The target was RsfS from Gammaproteobacteria, a ribosomal silencing factor that keeps the two ribosomal subunits from joining. Its binding site spanned several strands, the adjoining loops and a helical stretch, mixing hydrophobic side chains with acidic ones.

Target sequence: MKNSDLKLICLDTLDDMKAKDVLALDIRGVSGFADWFIIATASSSRNAKAVSNKIIEAVKSNQLHVIGVEGQEDSEWVLIDCGDVVVNVMQQDTREFYDLESLWGETTLISA

The binder was an antibody Fv, which began as: VH: QVQLQESGPGLVKPSQTLSLTCSFSGFSPSKKINPDGWIRQPSGKGLEWLAYILQRVLFLYNPSLKSRLTISKDTSKNQVSLKITSVTAADTAVYFCARARKLYLEYWGQGTLVTVSS VL: DIQMTQSTSSLSASVGDRVTITCRASQRINNYLAWYQQKPGKAVKLLIYYASSLQSGVPSRFSGSGSGTDYTLTISSLQQEDFATYFCQQYRRFPVTFGQGTKLEIK

The predicted pose of the binder on its target:
Amino acid sequence: MKNSDLKLICLDTLDDMKAKDVLALDIRGVSGFADWFIIATASSSRNAKAVSNKIIEAVKSNQLHVIGVEGQEDSEWVLIDCGDVVVNVMQQDTREFYDLESLWGETTLISA
Amino acid sequence: QVQLQESGPGLVKPSQTLSLTCSFSGFSPSKKINPDGWIRQPSGKGLEWLAYILQRVLFLYNPSLKSRLTISKDTSKNQVSLKITSVTAADTAVYFCARARKLYLEYWGQGTLVTVSS
Amino acid sequence: DIQMTQSTSSLSASVGDRVTITCRASQRINNYLAWYQQKPGKAVKLLIYYASSLQSGVPSRFSGSGSGTDYTLTISSLQQEDFATYFCQQYRRFPVTFGQGTKLEIK
Repeated sequence: MKNSDLKLICLDTLDDMKAKDVLALDIRGVSGFADWFIIATASSSRNAKAVSNKIIEAVKSNQLHVIGVEGQEDSEWVLIDCGDVVVNVMQQDTREFYDLESLWGETTLISA
Repeated sequence: QVQLQESGPGLVKPSQTLSLTCSFSGFSPSKKINPDGWIRQPSGKGLEWLAYILQRVLFLYNPSLKSRLTISKDTSKNQVSLKITSVTAADTAVYFCARARKLYLEYWGQGTLVTVSS
Repeated sequence: DIQMTQSTSSLSASVGDRVTITCRASQRINNYLAWYQQKPGKAVKLLIYYASSLQSGVPSRFSGSGSGTDYTLTISSLQQEDFATYFCQQYRRFPVTFGQGTKLEIK
């Protein structure tokens, strides 16, 4: 029950922070590390850091756990691991380079 | 001075699990994404990429070996590890760890030979 | 998978020669190509990234060129320490893949 709210908390926070090109992928059937893989575009390093901090705050304020955060220092790509939901806040050029959304289709599957 | 050093068993019997560890030293804090990875080279053959760890939970494996590979990272020890299950003679190779930038391999270890033999 | 082909497995040259090593990709790789130098008992060394960008600390006699599917590494004046095996690598798509190598030997 609380984990079904986790996806909505993350998506609502991204919307409130006006993150761009938000994509939520249901990866339950193709990966073992999470149920939802969310990707959003930030306009700058400062924006990525602000968006990621707000997501962390929102998750914690709803008495849910953030398992880990990576990439905040440079904020080209911030990964927020909330367990069943993983949020990626990325600058545009970094998002285009890594093309994470294609990993679930034709290319190498990600497994933990 | 940046250094990567592989540590491995040298000799492994068929069907066993091969475990490798890479220790990193001399790295300054970086604001850039630095995937860590493993590459191998069978004797007289080319290089084969095995795995990357891009970020905390994003692991990429070579599809030809994917069910047999596990990559992990221990940031408190500055170590990256690779396990290969159910080894055969085809897994005999020199194994390298590396640190990447944008998926090209900026720093490499010196390599460690692993021989799979009865 | 993108196959990388280095058509020459071994090349003989003398100190002072200009040497060109080629690498062909099975599909376009948008200059996401790196060149490496391998010597026995030493860590592999990055020479070139993004097809033509020289890695810091690499001598200027090394250069890279090419586009699309065809790429080259050039050593403008071969030195004694340049006798090694050279590999190309694409990093446009997973799995990242390498050419089979070109061994540069003393003539």

Numbering runs sequentially along each chain and follows no antibody scheme. Binder residues are marked heavy or light, and unmarked residues belong to the target. All structures and effects on binding came from computation, and none was measured.

## Mutant 1: heavy I33F

Heavy I33, in CDR-H1, lay against target W77 and Y98 and was swapped for phenylalanine. Computed binding was essentially unchanged, and the starting design remained the current lead. The ring left both aromatic partners and only grazed G71. The contacts did not explain why this cost so little.

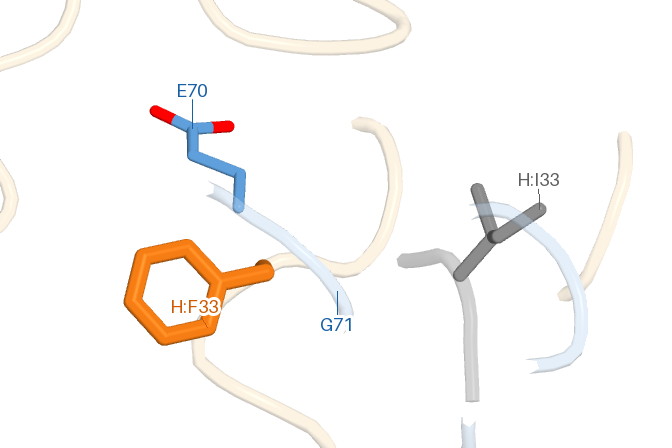
Heavy I33F near target E70 and G71, with the old binder overlaid on the new pose, the old side chain gray, the new one orange and target residues blue. Here and below, any dashes link polar atoms that lie close in one sampled model; the description keeps to bonds found in a majority of the models.

## Mutant 2: heavy L54M

Methionine replaced heavy L54, a CDR-H2 residue touching W77. Predicted affinity was lower, so leucine stayed. The mutant could not be placed reliably on the target, leaving only the conjecture that a flexible, unbranched chain fitted less well.

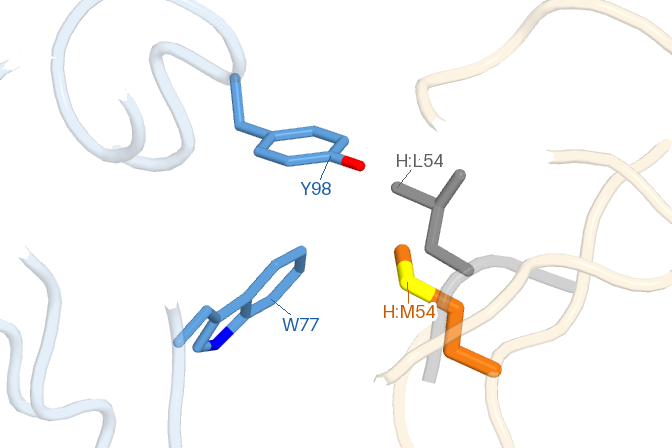
Heavy L54M beside target W77 and Y98.

## Mutant 3: heavy P35E

Heavy P35, in CDR-H1, scarcely reached Y98 and was changed to glutamate. Computed binding went up sharply, and this mutant became the current lead.

The glutamate rested against Y98 and formed a hydrogen bond with it. The pose also shifted: heavy K31 gained backbone-to-backbone hydrogen bonds with G71, Q72 and E73, while heavy R56 lost its G68 contact and backbone bond to E70, and heavy V57 left F33. A carboxylate is a good acceptor for a tyrosine hydroxyl, which probably helped, and removing proline may also have freed the loop.

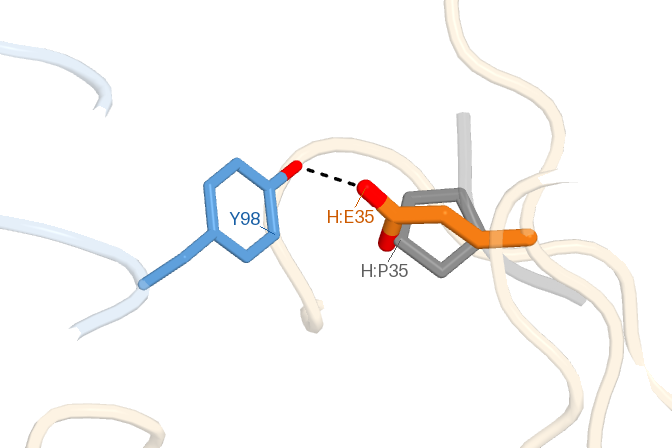
Heavy P35E beside target Y98.

## Mutant 4: light R92Q

Light R92, in CDR-L3, made only glancing contact with F97 before its swap to glutamine. The mutant was level with the current lead by the score and was not kept. Glutamine found no lasting partner, and heavy L58 lost contact with L100. The positive charge here apparently contributed little.

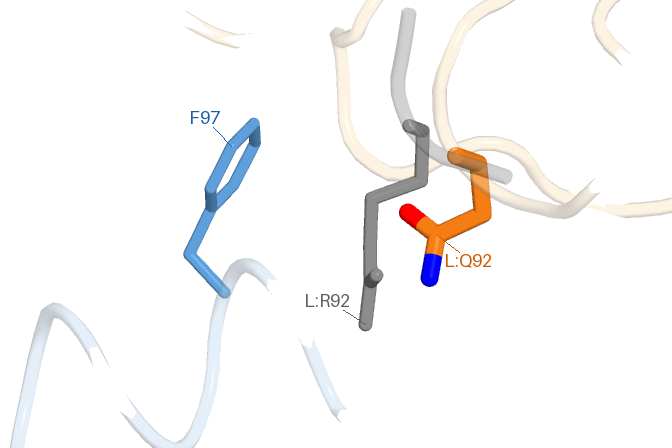
Light R92Q near target F97.

## Mutant 5: light Y91G

The neighbouring light Y91, which leaned on F97, was reduced to glycine. The modelled interface deteriorated severely, and the swap was rejected. Glycine had no steady hold on the target. Heavy L103 also lost Y98, heavy L58 lost L100, and heavy K31 lost a backbone bond to E73. The tyrosine ring probably both covered F97 and braced nearby heavy-chain residues.

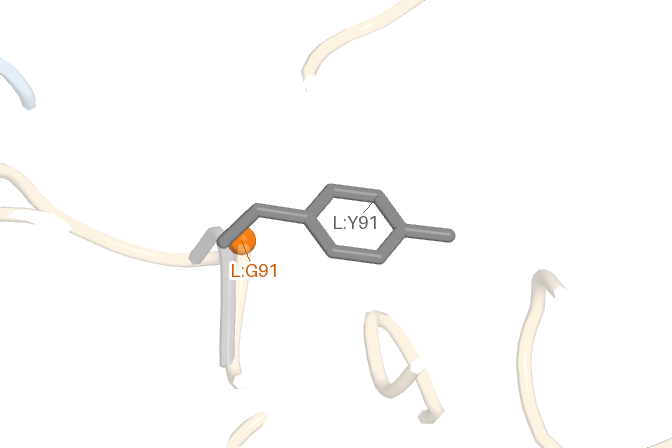
Light Y91G, with the old binder overlaid on the new pose and no target residue close enough to draw.

## Mutant 6: heavy Q55Y

Tyrosine replaced heavy Q55 of CDR-H2, which touched E70, W77 and L79 and hydrogen-bonded to the W77 backbone. Predicted affinity was much lower, and glutamine was retained.

Tyrosine preserved those interactions and added G71, while salt bridges appeared from heavy K32 to D74 and from light R93 to D99. However, heavy K31 lost its backbone pairing with G71, Q72 and E73. The bulky ring may have crowded CDR-H1 away from that target loop.

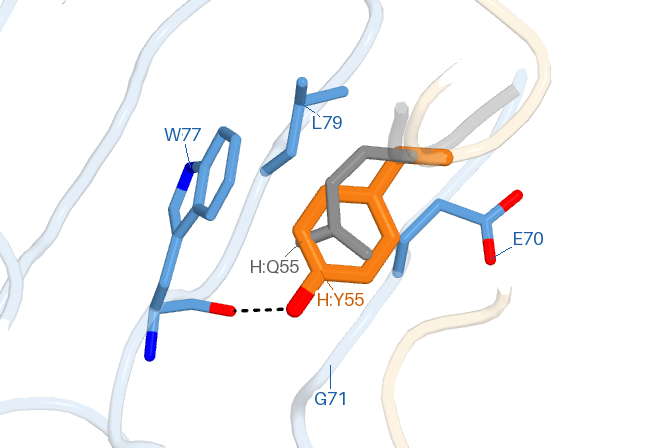
Heavy Q55Y among target E70, G71, W77 and L79.

## Mutant 7: heavy E35I

Heavy E35, hydrogen-bonded to Y98, was exchanged for isoleucine. This mutant was expected to be a far weaker binder and was set aside. Isoleucine still touched Y98 but could not hydrogen-bond to it. Heavy K31 lost a backbone bond to E73, although heavy V57 regained F33. Nonpolar contact alone seemed a poor substitute for a polar partner to the hydroxyl.

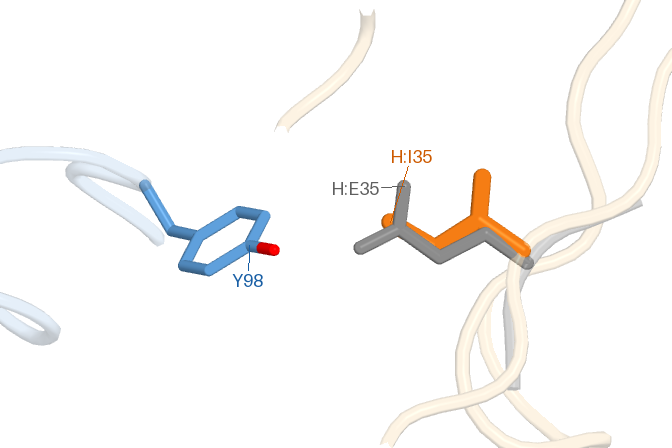
Heavy E35I beside target Y98.

## Mutant 8: heavy L54I

In the current lead, heavy L54 touched both W77 and Y98. With its isomer isoleucine in place, computed binding went down steeply, so leucine stayed. Isoleucine reached only W77. Heavy K31 lost a backbone bond to E73, and F33 traded contact with heavy L58 for heavy V57. Together with the methionine result, this suggested that leucine's shape mattered beyond its hydrophobicity.

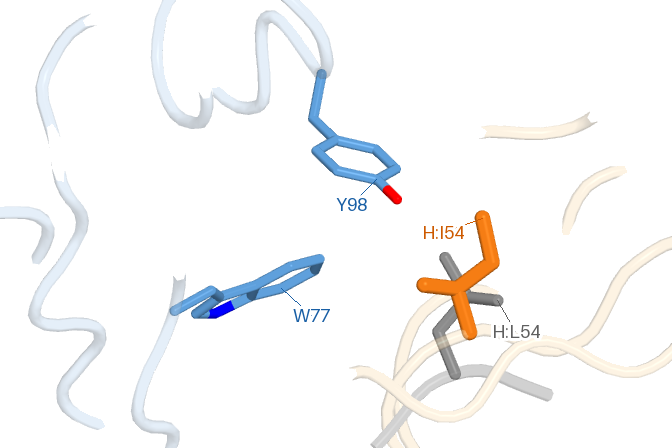
Heavy L54I beside target W77 and Y98.

## Mutant 9: heavy L60Q

Heavy L60, in CDR-H2, sat against target L103 and was swapped for glutamine. The mutant was greatly inferior by the score and was dropped. Glutamine still met L103, but heavy K31 lost backbone bonds to G71 and E73, and heavy L54 left W77. A polar amide probably suited this hydrophobic contact poorly and may have unsettled the wider interface.

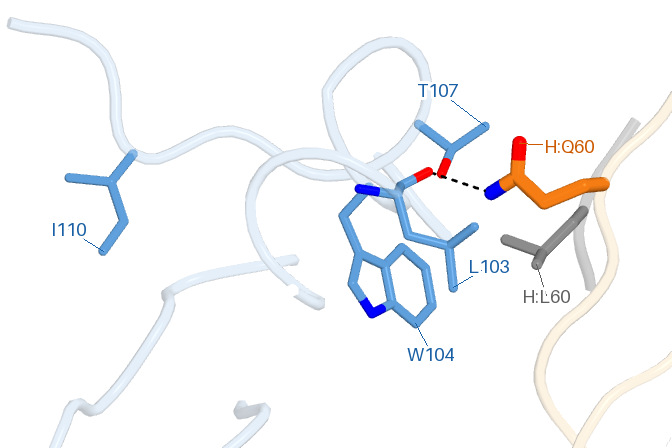
Heavy L60Q with target L103, W104, T107 and I110.

## Mutant 10: heavy Y61F

Heavy Y61, a CDR-H2 residue in contact with I110, was changed to phenylalanine, removing its hydroxyl. Predicted affinity hardly moved, and the current lead stood. The ring now only brushed L109 and S111, while heavy V57 gained F33 and heavy L58 gained L79. Either the original contact mattered little or these gains offset its loss.

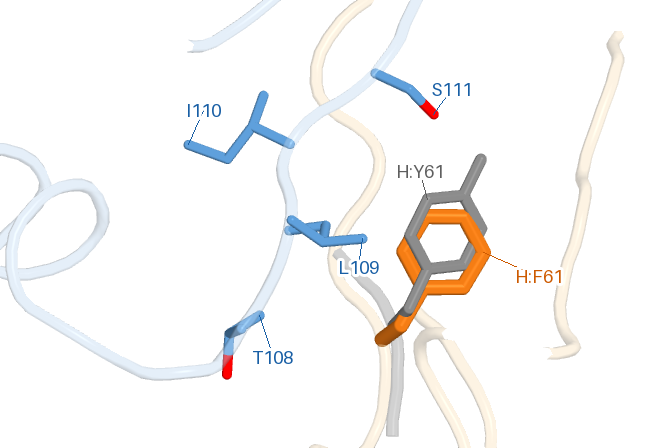
Heavy Y61F near target T108, L109, I110 and S111.

## Mutant 11: heavy V57F

Heavy V57, in CDR-H2, touched L79 and was enlarged to phenylalanine. The modelled interface deteriorated markedly, and valine was kept. The ring reached F33, L79, D81 and V86, and heavy R101 gained a salt bridge with E76. Yet heavy L58 lost F33, and heavy K31 lost a backbone bond to E73. The ring may have displaced its neighbour or shielded charged D81 from water, so broader contact need not mean a better fit.

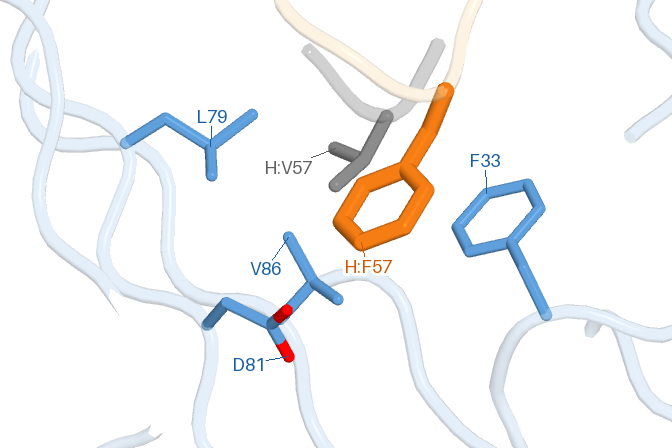
Heavy V57F among target F33, L79, D81 and V86.

## Mutant 12: heavy K31L

Leucine replaced heavy K31 of CDR-H1, which lay against E73 and bonded through its backbone to G71, Q72 and E73. Computed binding went down, and the swap was discarded. Leucine made no persistent target contact. Although the lost bonds involved the backbone, lysine's positive charge may have helped hold it beside this acidic loop.

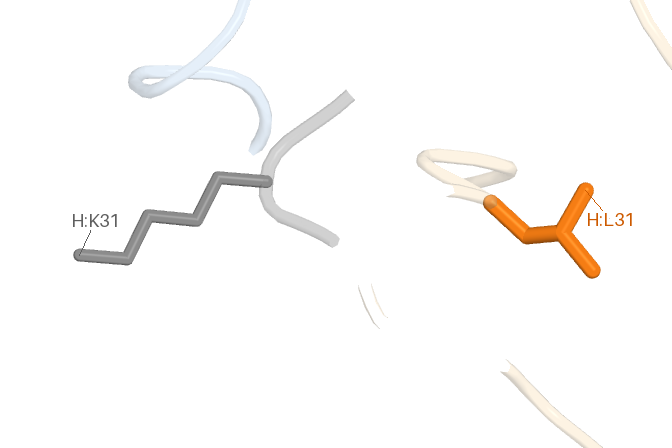
Heavy K31L, with the old binder superimposed on the new pose and no target residue near enough to show.

## Mutant 13: heavy L60I

Heavy L60, the partner of target L103, was next changed to isoleucine. The mutant was expected to bind about as well as the current lead and was not adopted. Isoleucine maintained the L103 contact, suggesting that this position accepted either aliphatic shape. Heavy K31 lost its backbone pairing with Q72 and E73 and its packing against E73, so losses there did not always carry a penalty.

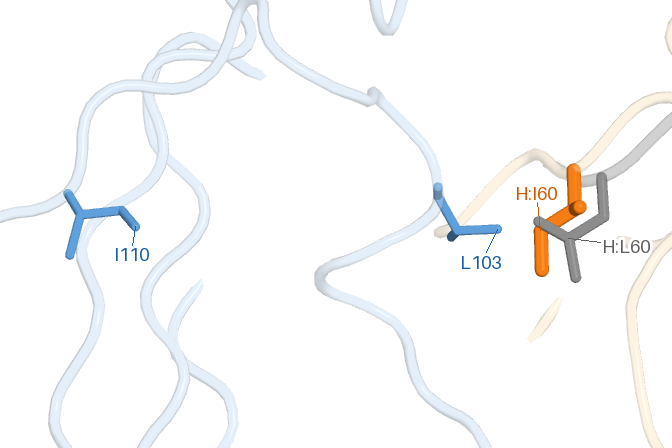
Heavy L60I with target L103 and I110.

## Mutant 14: heavy E35L

Leucine took the place of heavy E35, the hydrogen-bond partner of Y98. Predicted affinity was far lower, and glutamate stayed. Leucine hardly reached Y98, and the pose shifted. Heavy Q55 traded its bond to the W77 backbone for one to E70, heavy K31 lost a bond to E73, and D74 left heavy K32 while gaining a salt bridge with heavy R101. As with isoleucine, the missing hydrogen bond to Y98 was the likely cause.

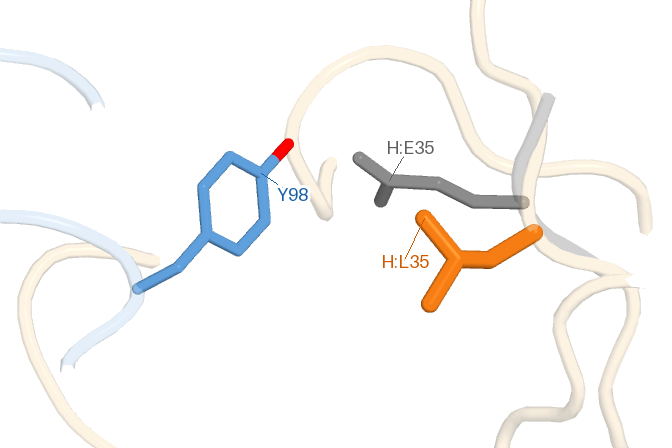
Heavy E35L near target Y98.

## Mutant 15: heavy L58V

Heavy L58, in CDR-H2, contacted F33, F37, W77, L100 and W104 and was shortened to valine. The modelled interface improved, and this mutant became the current lead, carrying heavy P35E with it. Valine kept only F33 and F37, while the adjacent heavy V57 gained F33 and V86. The smaller side chain may have relieved crowding and let the loop settle into this hydrophobic patch.

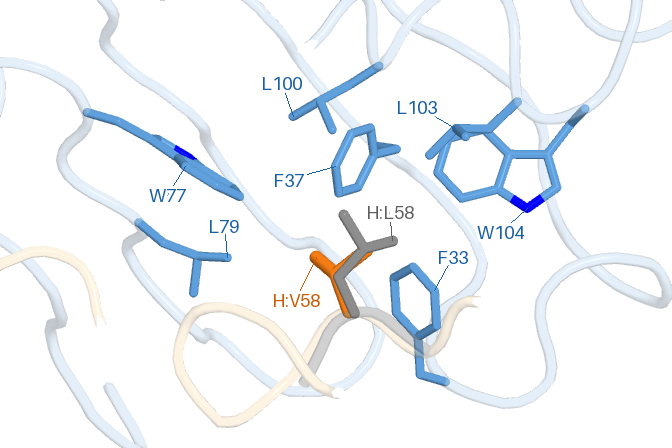
Heavy L58V among target F33, F37, W77, L79, L100, L103 and W104.

## Mutant 16: heavy F59P

Heavy F59, also in CDR-H2, rested on F33 and was swapped for proline. Computed binding held steady, and phenylalanine was retained. Proline still touched F33, so an aromatic ring seemed unnecessary. Heavy V57 lost F33, D81 and V86 without evident cost, which cautioned against crediting its contacts alone for the preceding gain.

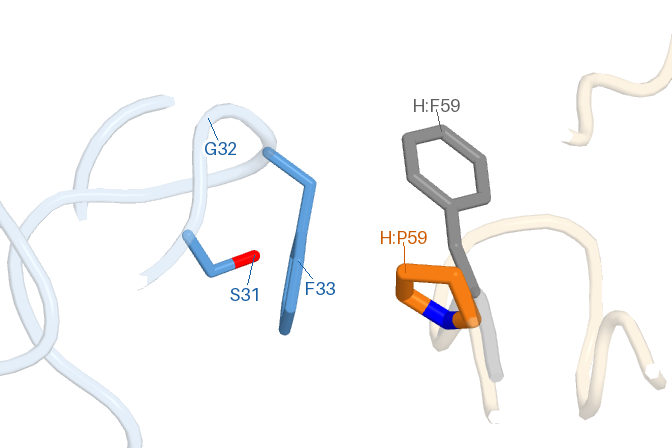
Heavy F59P beside target S31, G32 and F33.

## Mutant 17: heavy K31H

Heavy K31, still paired with the backbone of G71, Q72 and E73, was changed to histidine. The mutant was inferior by the score and was not carried forward. Histidine had no stable contact with the target, and heavy K32 lost E73 as well. Histidine is mostly uncharged at neutral pH, so this result, like that for leucine, pointed to a role for lysine's charge or reach.

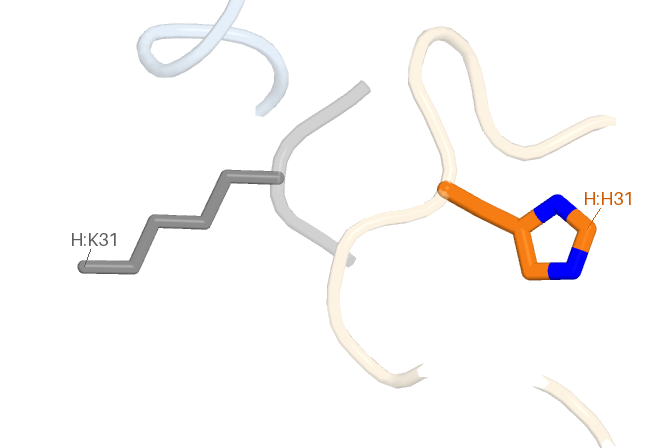
Heavy K31H, with the old binder overlaid on the new pose and no target residue within drawing range.

## Mutant 18: light Y91N

Asparagine replaced light Y91, whose ring lay against F97. The mutant was expected to be a weaker binder, so tyrosine stayed. Asparagine only skimmed F97 and heavy V57 lost V86, although light R93 gained a salt bridge with D99. Like glycine, asparagine probably offered too little surface to replace the ring.

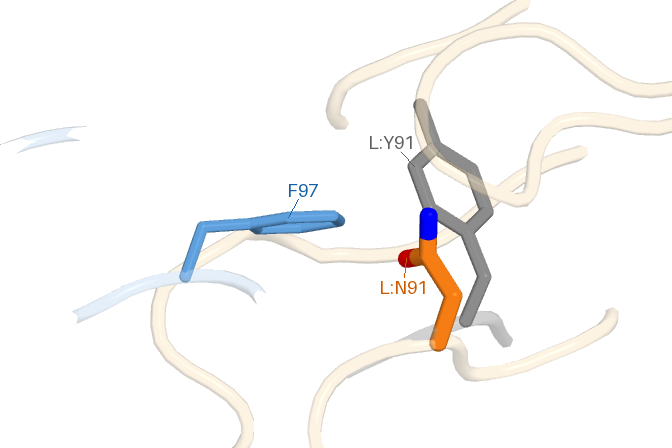
Light Y91N near target F97.

## What the predictions favored

The best design overall was mutant 15, which combined heavy P35E and heavy L58V. Its predicted affinity was much higher than that of the start, and its interface was modelled with confidence.

Final sequence: VH: QVQLQESGPGLVKPSQTLSLTCSFSGFSPSKKINEDGWIRQPSGKGLEWLAYILQRVVFLYNPSLKSRLTISKDTSKNQVSLKITSVTAADTAVYFCARARKLYLEYWGQGTLVTVSS VL: DIQMTQSTSSLSASVGDRVTITCRASQRINNYLAWYQQKPGKAVKLLIYYASSLQSGVPSRFSGSGSGTDYTLTISSLQQEDFATYFCQQYRRFPVTFGQGTKLEIK

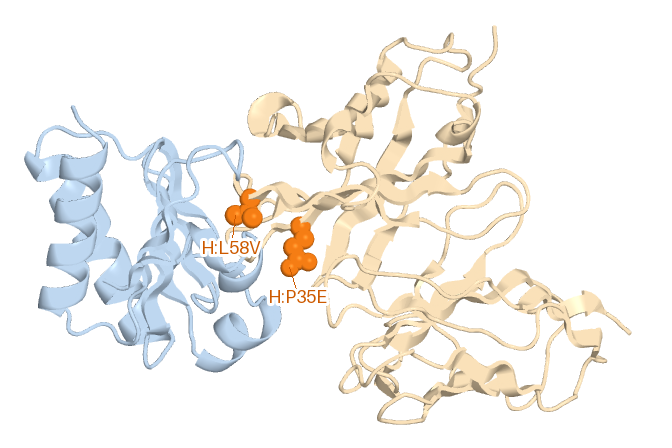
The whole final complex, with the target pale blue, the binder pale orange and the side chains changed by heavy P35E and L58V as orange spheres.

Along the target's helical stretch, the predictions favored glutamate at heavy 35 to hydrogen-bond with Y98, tyrosine at light 91 against F97, and leucine or isoleucine at heavy 60 against L103. Heavy K102, heavy L103, light Y32 and light F94 also covered this stretch but were not varied.

Across the strands, they favored a closely fitted CDR-H2: leucine at heavy 54 on W77, glutamine at heavy 55 bonded to the W77 backbone, and compact valines at heavy 57 and 58 on the patch formed by F33, F37, L79 and V86. Heavy R56, also untested, formed salt bridges with E70 and D81. Beside the acidic loop, lysine was preferred at heavy 31.

Heavy 33, 59 and 61 and light 92 each tolerated the swap tried. The changes to avoid, by these predictions, were aromatic bulk at heavy 55 or 57, a reshaped side chain at heavy 54, nonpolar residues at heavy 35, a polar amide at heavy 60, and loss of the heavy 31 lysine or the light 91 ring.